Side-chain changes in a minibinder against a DinB superfamily protein

A binder for this site on a DinB superfamily protein from Planctomycetota faces mixed chemistry: arginines, small helical residues, nonpolar side chains and exposed loop backbone lie close together. Covering such a surface displaces water from charged and greasy groups alike. Every structure and binding effect described here is computed, and none is measured.

The target sequence is: MSTIGPMFAASANLGLANAERMLKGIAASDFGRFARPGGQVIVSNHPAFICGHLSLYVPKVLNDLQQDASAFEPSAKYEELFSKHATCTDDPDCTIYPGKDELVDRLLGGYQAAAAALMTAPDELFTAEYPDEAMRAKVPTVGAADNFYVGGHFMLHIGQLSAWRRAMGMAPA

The starting minibinder, 68 residues long, is: SEREELLELLDEAWEAAEERGDEENTQEEEDEYYLSVMGVLSGSSSEGRQNDNMIRFLKSDLREFIRR

The two are predicted to dock like this:
Amino acid sequence: MSTIGPMFAASANLGLANAERMLKGIAASDFGRFARPGGQVIVSNHPAFICGHLSLYVPKVLNDLQQDASAFEPSAKYEELFSKHATCTDDPDCTIYPGKDELVDRLLGGYQAAAAALMTAPDELFTAEYPDEAMRAKVPTVGAADNFYVGGHFMLHIGQLSAWRRAMGMAPA
Amino acid sequence: SEREELLELLDEAWEAAEERGDEENTQEEEDEYYLSVMGVLSGSSSEGRQNDNMIRFLKSDLREFIRR
Repeated sequence: MSTIGPMFAASANLGLANAERMLKGIAASDFGRFARPGGQVIVSNHPAFICGHLSLYVPKVLNDLQQDASAFEPSAKYEELFSKHATCTDDPDCTIYPGKDELVDRLLGGYQAAAAALMTAPDELFTAEYPDEAMRAKVPTVGAADNFYVGGHFMLHIGQLSAWRRAMGMAPA
Repeated sequence: SEREELLELLDEAWEAAEERGDEENTQEEEDEYYLSVMGVLSGSSSEGRQNDNMIRFLKSDLREFIRR
């Protein structure tokens, strides 16, 4: 039976719609810049880091659903640049991070694939105990983890993107 | 605390947006402030001292939004 997955897919699709709306209009040359309102630098996650970081979680969701994740596996460079242990670095010359088109295509394509996989996944995949014992205190089941990755985790980083846009002087998306 | 002050300003911004009604961009702008505040306050490993400048920026920006 597939009743859980469609609910998570709806969350993923809302996140995708927000990401598309927020990313539209950001210049490729700004994608890795820190904002400097009034000349004061704000060290915060910029669009390149946000997109790259979120993209790392697509294979986790696809693997949980027993789907082929090979198209979205991160390179060693992606892990170095975007893991939870990485530091977001100012890239005004576009020499550190992949470009906007690559990052956006990977983000949107990846979560679209995750949403499609969620729609048809049997409920038993989600109710299974989360494999990582240390993480179970927070995410007791596979469904709890996947719900977080396509819902709350995605949207908190969209919130960071929104903050960066404001600090850059951009109008509401 | 900085966190509490930011959340109080967000509440005031919500009230200001309701009082102004359907003025162009007012409610949409407040909705994006909500996202911005939650994203900044809920962030991960790069959030420590670096987020203080973003919090200060958002507080200043929210005060101006409320005054409008």

The binder meets the target with its second and third helices and the loop between them. Each trial modifies the reference, meaning the best design so far, and is compared with it. Changes carry forward only when they produce a new reference.

Trial 1 makes p.Met54Ala and p.Phe57Tyr in helix 3. Met54 rests against target Ile42, Ala163 and Ala167, and Phe57 against target Pro37, Ile42, Arg166 and Ala167. Predicted affinity decreases sharply. The variant cannot be placed reliably on the target. Removing nonpolar bulk and adding a hydroxyl probably spoils a hydrophobic cluster, though either change could be responsible.

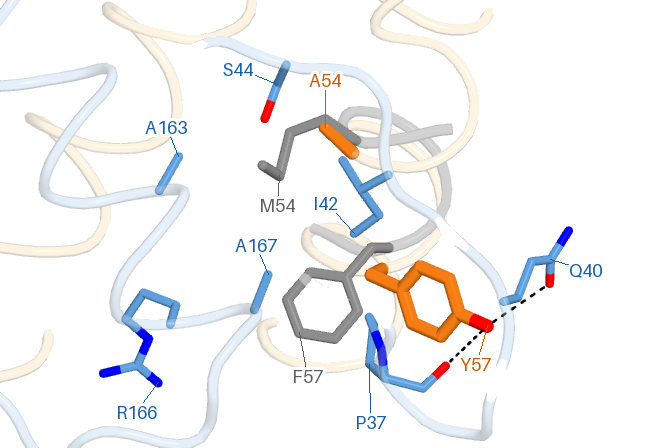
The changes p.Met54Ala and p.Phe57Tyr near target Pro37, Ile42 and Ala167, with old side chains gray, new ones orange and target residues blue. These views use one predicted model apiece and draw its polar contacts as dashes; some don't hold up in repeat predictions, and the text doesn't count them.

Trial 2 pairs p.Glu32Leu with p.Tyr33Trp in helix 2. Glu32 forms a salt bridge with target Arg21, hydrogen-bonds to the backbone of target Ala173 and touches nearby Met22 and Pro172; Tyr33 lies against target Arg166. The modelled interaction gets much weaker. Trp33 still meets Arg166, but Leu32 keeps only Pro172 and a main-chain hydrogen bond to target Ser162. Binder Glu29 also loses its salt bridge with Arg166. Leucine's inability to pair with an arginine is a likely part of the cost.

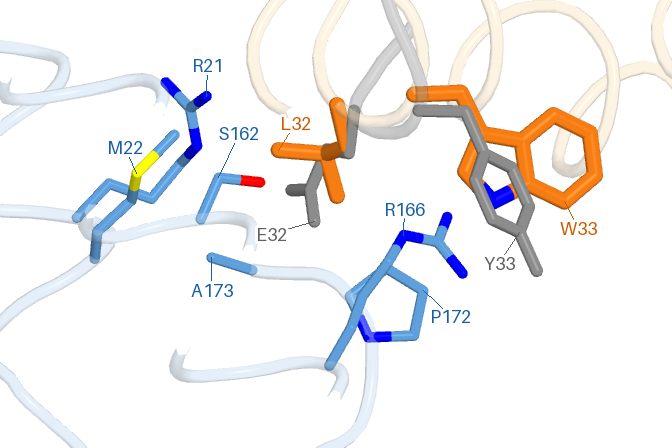
The changes p.Glu32Leu and p.Tyr33Trp beside target Arg21, Arg166 and Pro172.

Trial 3 introduces p.Tyr33Leu and p.Ser36Ala. Tyr33 leans on target Arg166, while Ser36, a turn along, hydrogen-bonds to target Ser162 and the Ala163 backbone. This pair comes out ahead in the prediction and becomes the reference. Leu33 and Ala36 pack against the same partners, without the serine's hydrogen bonds. Those bonds may not repay the cost of desolvating a hydroxyl, and both new residues favor a helix, but their contributions cannot be separated.

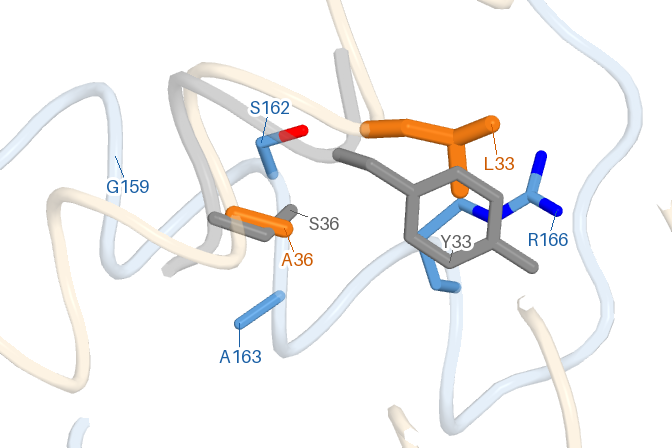
The changes p.Tyr33Leu and p.Ser36Ala with target Ser162, Ala163 and Arg166.

Trial 4 tests p.Glu29Asn and p.Ala36Glu in helix 2. Glu29 pairs with target Arg166 and touches Pro172; Ala36 sits against target Ser162 and Ala163. The changes are predicted to destabilize the complex severely. No trustworthy binding arrangement emerges. Glutamate may be too large and charged for the alanine's space, while asparagine gives up a salt bridge.

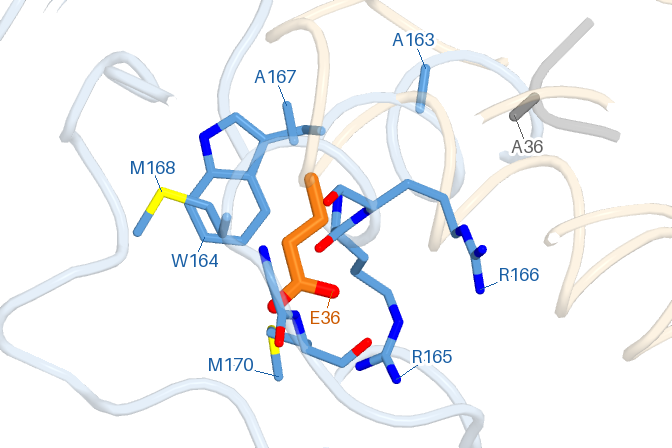
The change p.Ala36Glu, overlaid on the reference pose, near target Ala163, Arg166 and Ala167.

Trial 5 combines p.Glu28Gln and p.Glu29Asp. Glu28, also in helix 2, grazes target Arg21 and Ala173, and Glu29 contacts target Arg166 and Pro172. The predicted effect is negative. Gln28 remains peripheral and Asp29 retains both the salt bridge and the packing, so the contacts do not explain the loss.

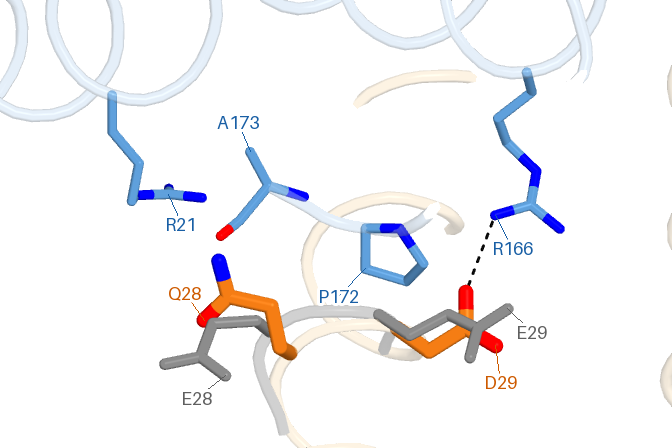
The changes p.Glu28Gln and p.Glu29Asp beside target Arg21, Arg166, Pro172 and Ala173.

Trial 6 takes p.Glu29Asp with p.Ser42Tyr, shortening the partner of target Arg166 and enlarging a helix 2 serine that brushes target Leu156. Predicted affinity decreases. Tyr42 makes no closer contact, and this time Asp29 loses the salt bridge. The shared aspartate is the natural suspect in trials 5 and 6, perhaps because its shorter reach gives poorer geometry, but it is never tested alone.

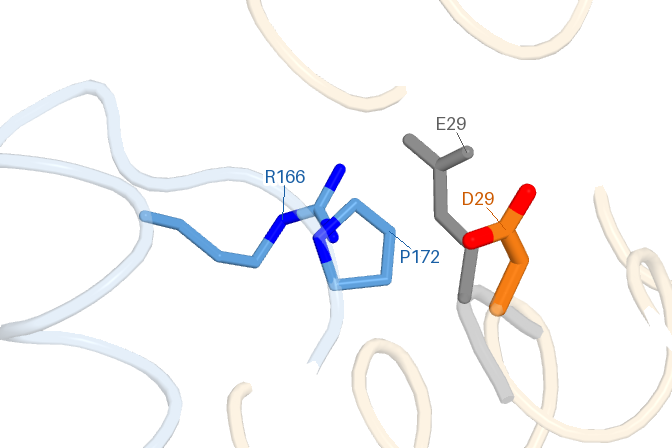
The change p.Glu29Asp with target Arg166 and Pro172.

Trial 7 makes p.Ala36Thr, p.Gln50Tyr and p.Met54Leu. Ala36 faces target Ser162 and Ala163, Gln50 in the loop hydrogen-bonds to the backbone of target Val43, and Met54 spans target Ile42, Ala163 and Ala167. The variant falls far behind in the prediction. Thr36 gains a hydrogen bond to Ser162 and touches target Arg166, but binder Glu32 and Leu33 lose their respective contacts with those residues. Tyr50 finds no lasting partner, and Leu54 reaches only Ile42. Crowding by threonine and reduced hydrophobic coverage may both contribute.

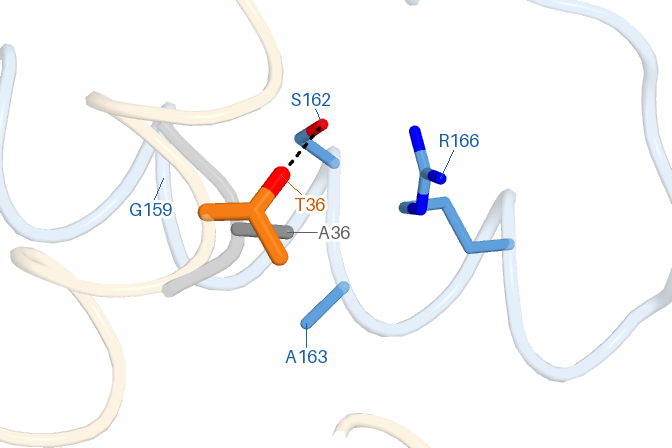
The change p.Ala36Thr near target Gly159, Ser162, Ala163 and Arg166.

Trial 8 alters the loop with p.Glu47Tyr and p.Gln50Glu. In the reference, Glu47 skims target Val43, and Gln50 bonds to that valine's backbone. Predicted affinity is essentially unchanged. Tyr47 lightly touches target Asn45 and Gln160, and Glu50 has no persistent contact, suggesting that the glutamine's hydrogen bond is dispensable.

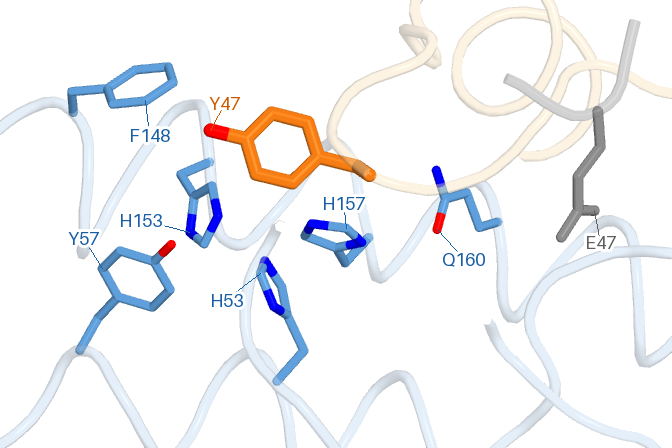
The change p.Glu47Tyr, with the old binder overlaid on the new pose, near target His153, His157 and Gln160.

Trial 9 pairs p.Gly39Ser with p.Phe57Asp. Gly39 in helix 2 just meets target Leu156, Gly159 and Gln160, while Phe57 covers the patch around target Pro37 and Ile42. The predicted effect is strongly negative. The binder has no dependable placement. Putting a carboxylate on a largely nonpolar patch is probably costly, even with target Arg166 nearby, and the serine may add crowding.

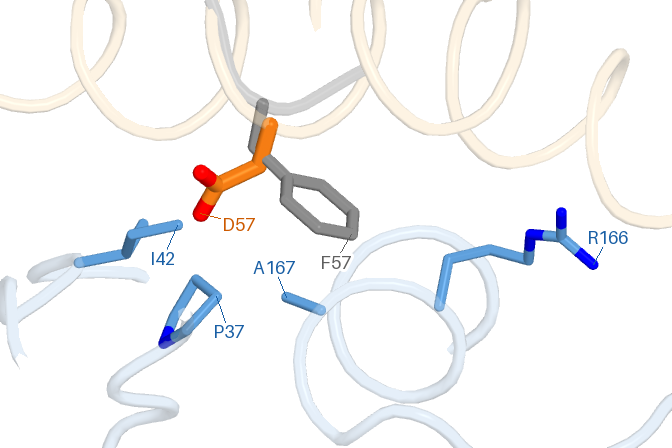
The change p.Phe57Asp, overlaid on the reference pose, with target Pro37, Ile42, Arg166 and Ala167.

Trial 10 brings together p.Glu32Lys, p.Ala36Ser and p.Asp61Ser. Glu32 pairs with target Arg21, Ala36 touches target Ser162 and Ala163, and Asp61 in helix 3 pairs with target Arg166. The modelled interaction gets far weaker. Ser36 recovers its original hydrogen bonds, but Lys32 puts positive charge beside Arg21, and Ser61 disengages. A poorer charge match to both arginines is the likely explanation.

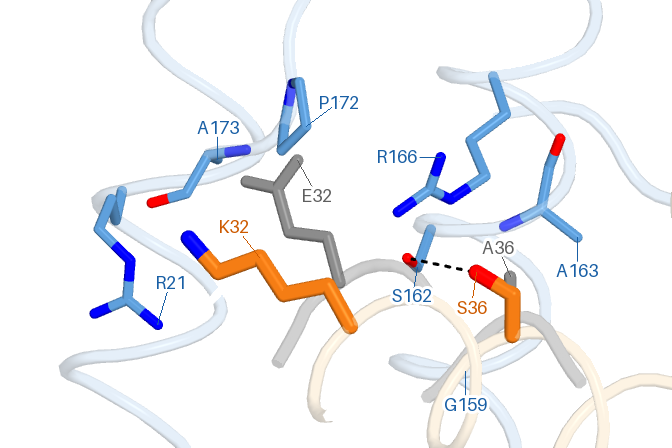
The changes p.Glu32Lys and p.Ala36Ser beside target Arg21, Ser162 and Ala163.

Trial 11 applies p.Glu32Tyr, p.Gln50Phe and p.Asp61Glu to the partners of target Arg21, Val43 and Arg166, respectively. It comes out behind in the prediction. Tyr32 hydrogen-bonds to Arg21, Phe50 settles against target Ser44 and Gln160, and Glu61 keeps the salt bridge. Binder Asn51 picks up Val43, while binder Met54 loses target Ala167. The added contacts may not compensate for the missing charge at position 32.

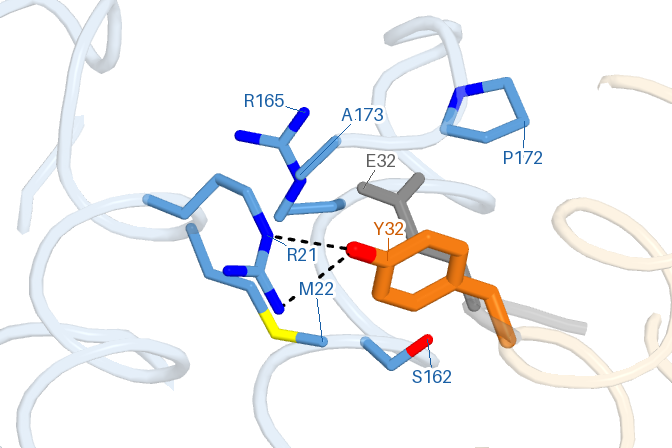
The change p.Glu32Tyr among target Arg21, Met22, Pro172 and Ala173.

Trial 12 tests p.Glu29Arg and p.Phe57Ser. Both old residues contact target Arg166, Glu29 through its charge and Phe57 as part of its broader packing. Predicted affinity decreases steeply. The model offers no convincing bound arrangement. Plausibly, Arg29 repels the target arginine while serine leaves the hydrophobic patch uncovered.

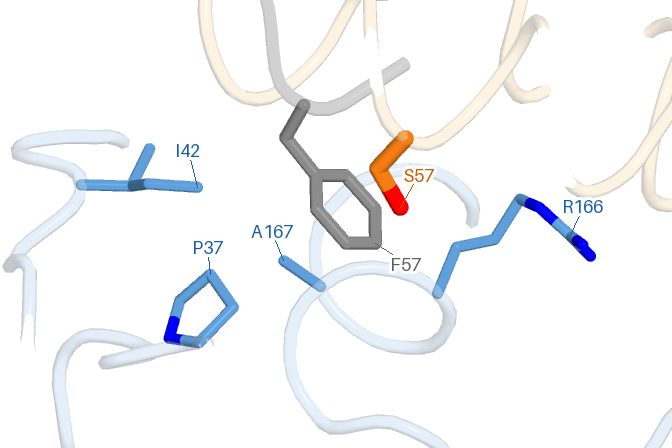
The change p.Phe57Ser with target Pro37, Ile42, Arg166 and Ala167.

Trial 13 makes p.Asn25Gly, p.Glu32Asp and p.Arg49Gln. Asn25 and Arg49 lie in binder loops without consistent target contacts; Glu32 pairs with target Arg21. The set is predicted to stabilize the complex and enters the reference. Asp32 preserves the salt bridge and hydrogen bonds, though it leaves target Pro172. Gln49 touches target Val43 and bonds to the backbone of target Cys88, and binder Glu47 gains a hydrogen bond to target His157. The benefit could come from the shorter acid, the newly engaged loop or glycine's backbone freedom.

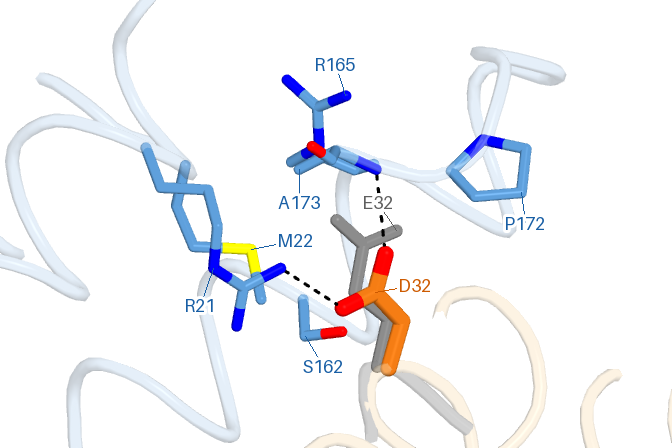
The change p.Glu32Asp near target Arg21, Met22, Ser162 and Ala173.

Trial 14 places p.Asp32Trp, p.Leu33Trp and p.Gly39Tyr along helix 2. Asp32 pairs with target Arg21, Leu33 rests on target Arg166, and Gly39 grazes the surface around target Gly159. The predicted effect is heavily negative. The binder shifts: Trp32 now lies against Arg166, Trp33 and Tyr39 lack stable contacts, and binder Glu29 loses its partners, while binder Glu30 takes over Arg21. This face apparently cannot accommodate so much aromatic bulk.

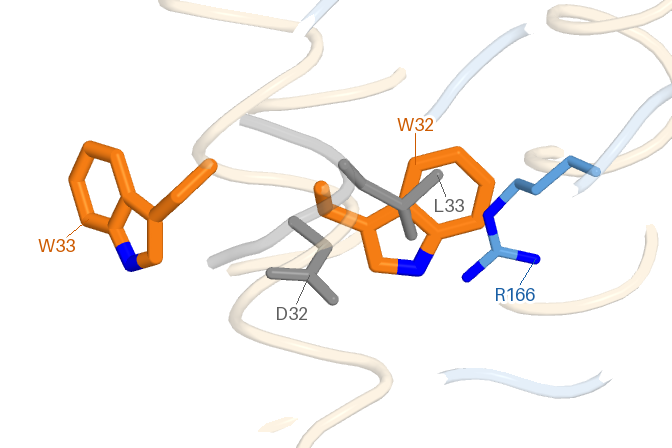
The changes p.Asp32Trp and p.Leu33Trp near target Arg166, with the old binder overlaid on the new pose.

Trial 15 combines p.Gly39Asp and p.Gly43Ala. These binder glycines, in helix 2 and the following loop, both brush target Leu156 and Gln160. The modelled interaction gets much weaker. Asp39 presses against target Gly159 and Gln160, Ala43 makes no sustained contact, and binder Ser42 loses touch with Leu156. Burying an unpaired charge may be the problem, or alanine may restrict the loop.

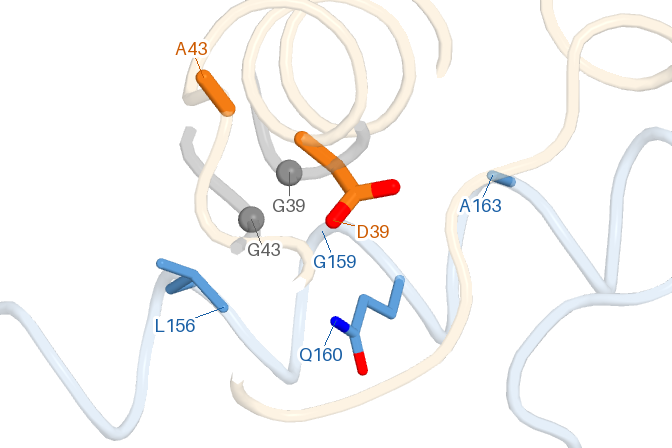
The changes p.Gly39Asp and p.Gly43Ala beside target Leu156, Gly159 and Gln160.

Trial 16 introduces p.Gln50Asp and p.Asn53Ala. Gln50 now only skims target Val43, while Asn53 in helix 3 touches target Ile42 and bonds to the backbone of target Val41. Predicted affinity increases, making this the reference. Asp50 forms a main-chain hydrogen bond with the Val43 backbone, and Ala53 retains the Ile42 contact. Binder Gln49 switches its hydrogen bond from target Cys88 to the backbone of target Asn45, and binder Glu47 releases target His157. A better-seated loop and alanine's helical preference are both plausible contributors.

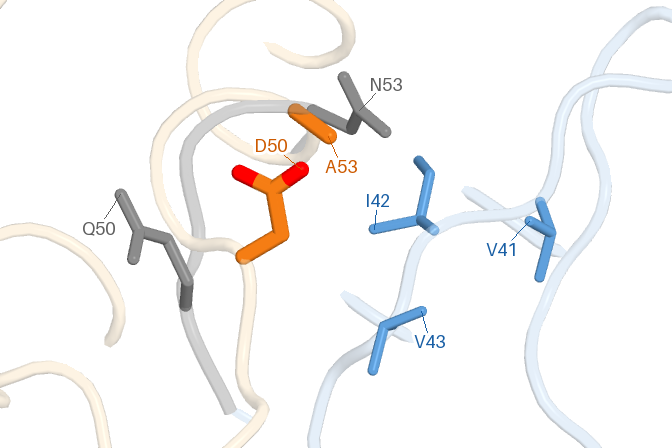
The changes p.Gln50Asp and p.Asn53Ala with target Val41, Ile42 and Val43.

Trial 17 pairs p.Leu35Asn with p.Gly39Leu in helix 2. Leu35 loosely borders target residues including Met22, Met155 and Ser162, and Gly39 lies lightly against target Leu156, Gly159 and Gln160. The changes are predicted to destabilize the complex greatly. Leu39 packs against the glycine's neighbors, Asn35 has only marginal contacts, and binder Met54 loses target Ala167. A side chain at position 39 may hold the helices apart, although the more polar residue at 35 could also matter.

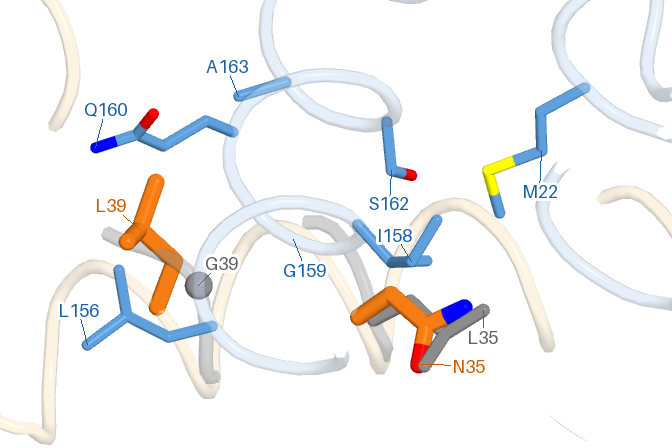
The changes p.Leu35Asn and p.Gly39Leu near target Met22, Leu156, Gly159 and Gln160.

The best design overall is that of trial 16, which comes out far ahead of the start in the prediction. It carries p.Asn25Gly, p.Glu32Asp, p.Tyr33Leu, p.Ser36Ala, p.Arg49Gln, p.Gln50Asp and p.Asn53Ala, and its interface is modelled with confidence.

Its sequence is: SEREELLELLDEAWEAAEERGDEEGTQEEEDDLYLAVMGVLSGSSSEGQDNDAMIRFLKSDLREFIRR

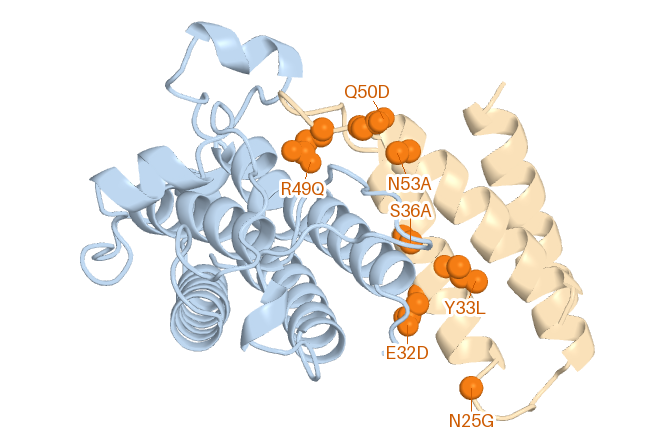
The whole final complex, with the target pale blue, the binder pale orange and side chains that differ from the start as orange spheres.

Against this target, the predictions favor acids facing the arginines: binder Asp32 for target Arg21, and binder Glu29 and Asp61 for target Arg166, with Leu33 packed alongside. They favor binder Met54 and Phe57 as hydrophobic cover for target Pro37, Ile42, Ala163 and Ala167, with binder Ala53 at the edge. Where helix 2 passes target Gly159, Ser162 and Ala163, they favor the smallest residues, Ala36 and Gly39. In the binder loop, Gln49 and Asp50 suit the exposed backbone from target Val43 to Asn45.

Because every trial combines changes, these individual preferences remain inferences. The predictions argue against removing or reversing the interface acids, shortening Glu29, trimming Met54, making position 57 polar, or adding bulk at 36 and 39. Extra contacts alone are a poor guide here: the favored designs match charge, keep the nonpolar patch covered and leave the helices room to approach closely.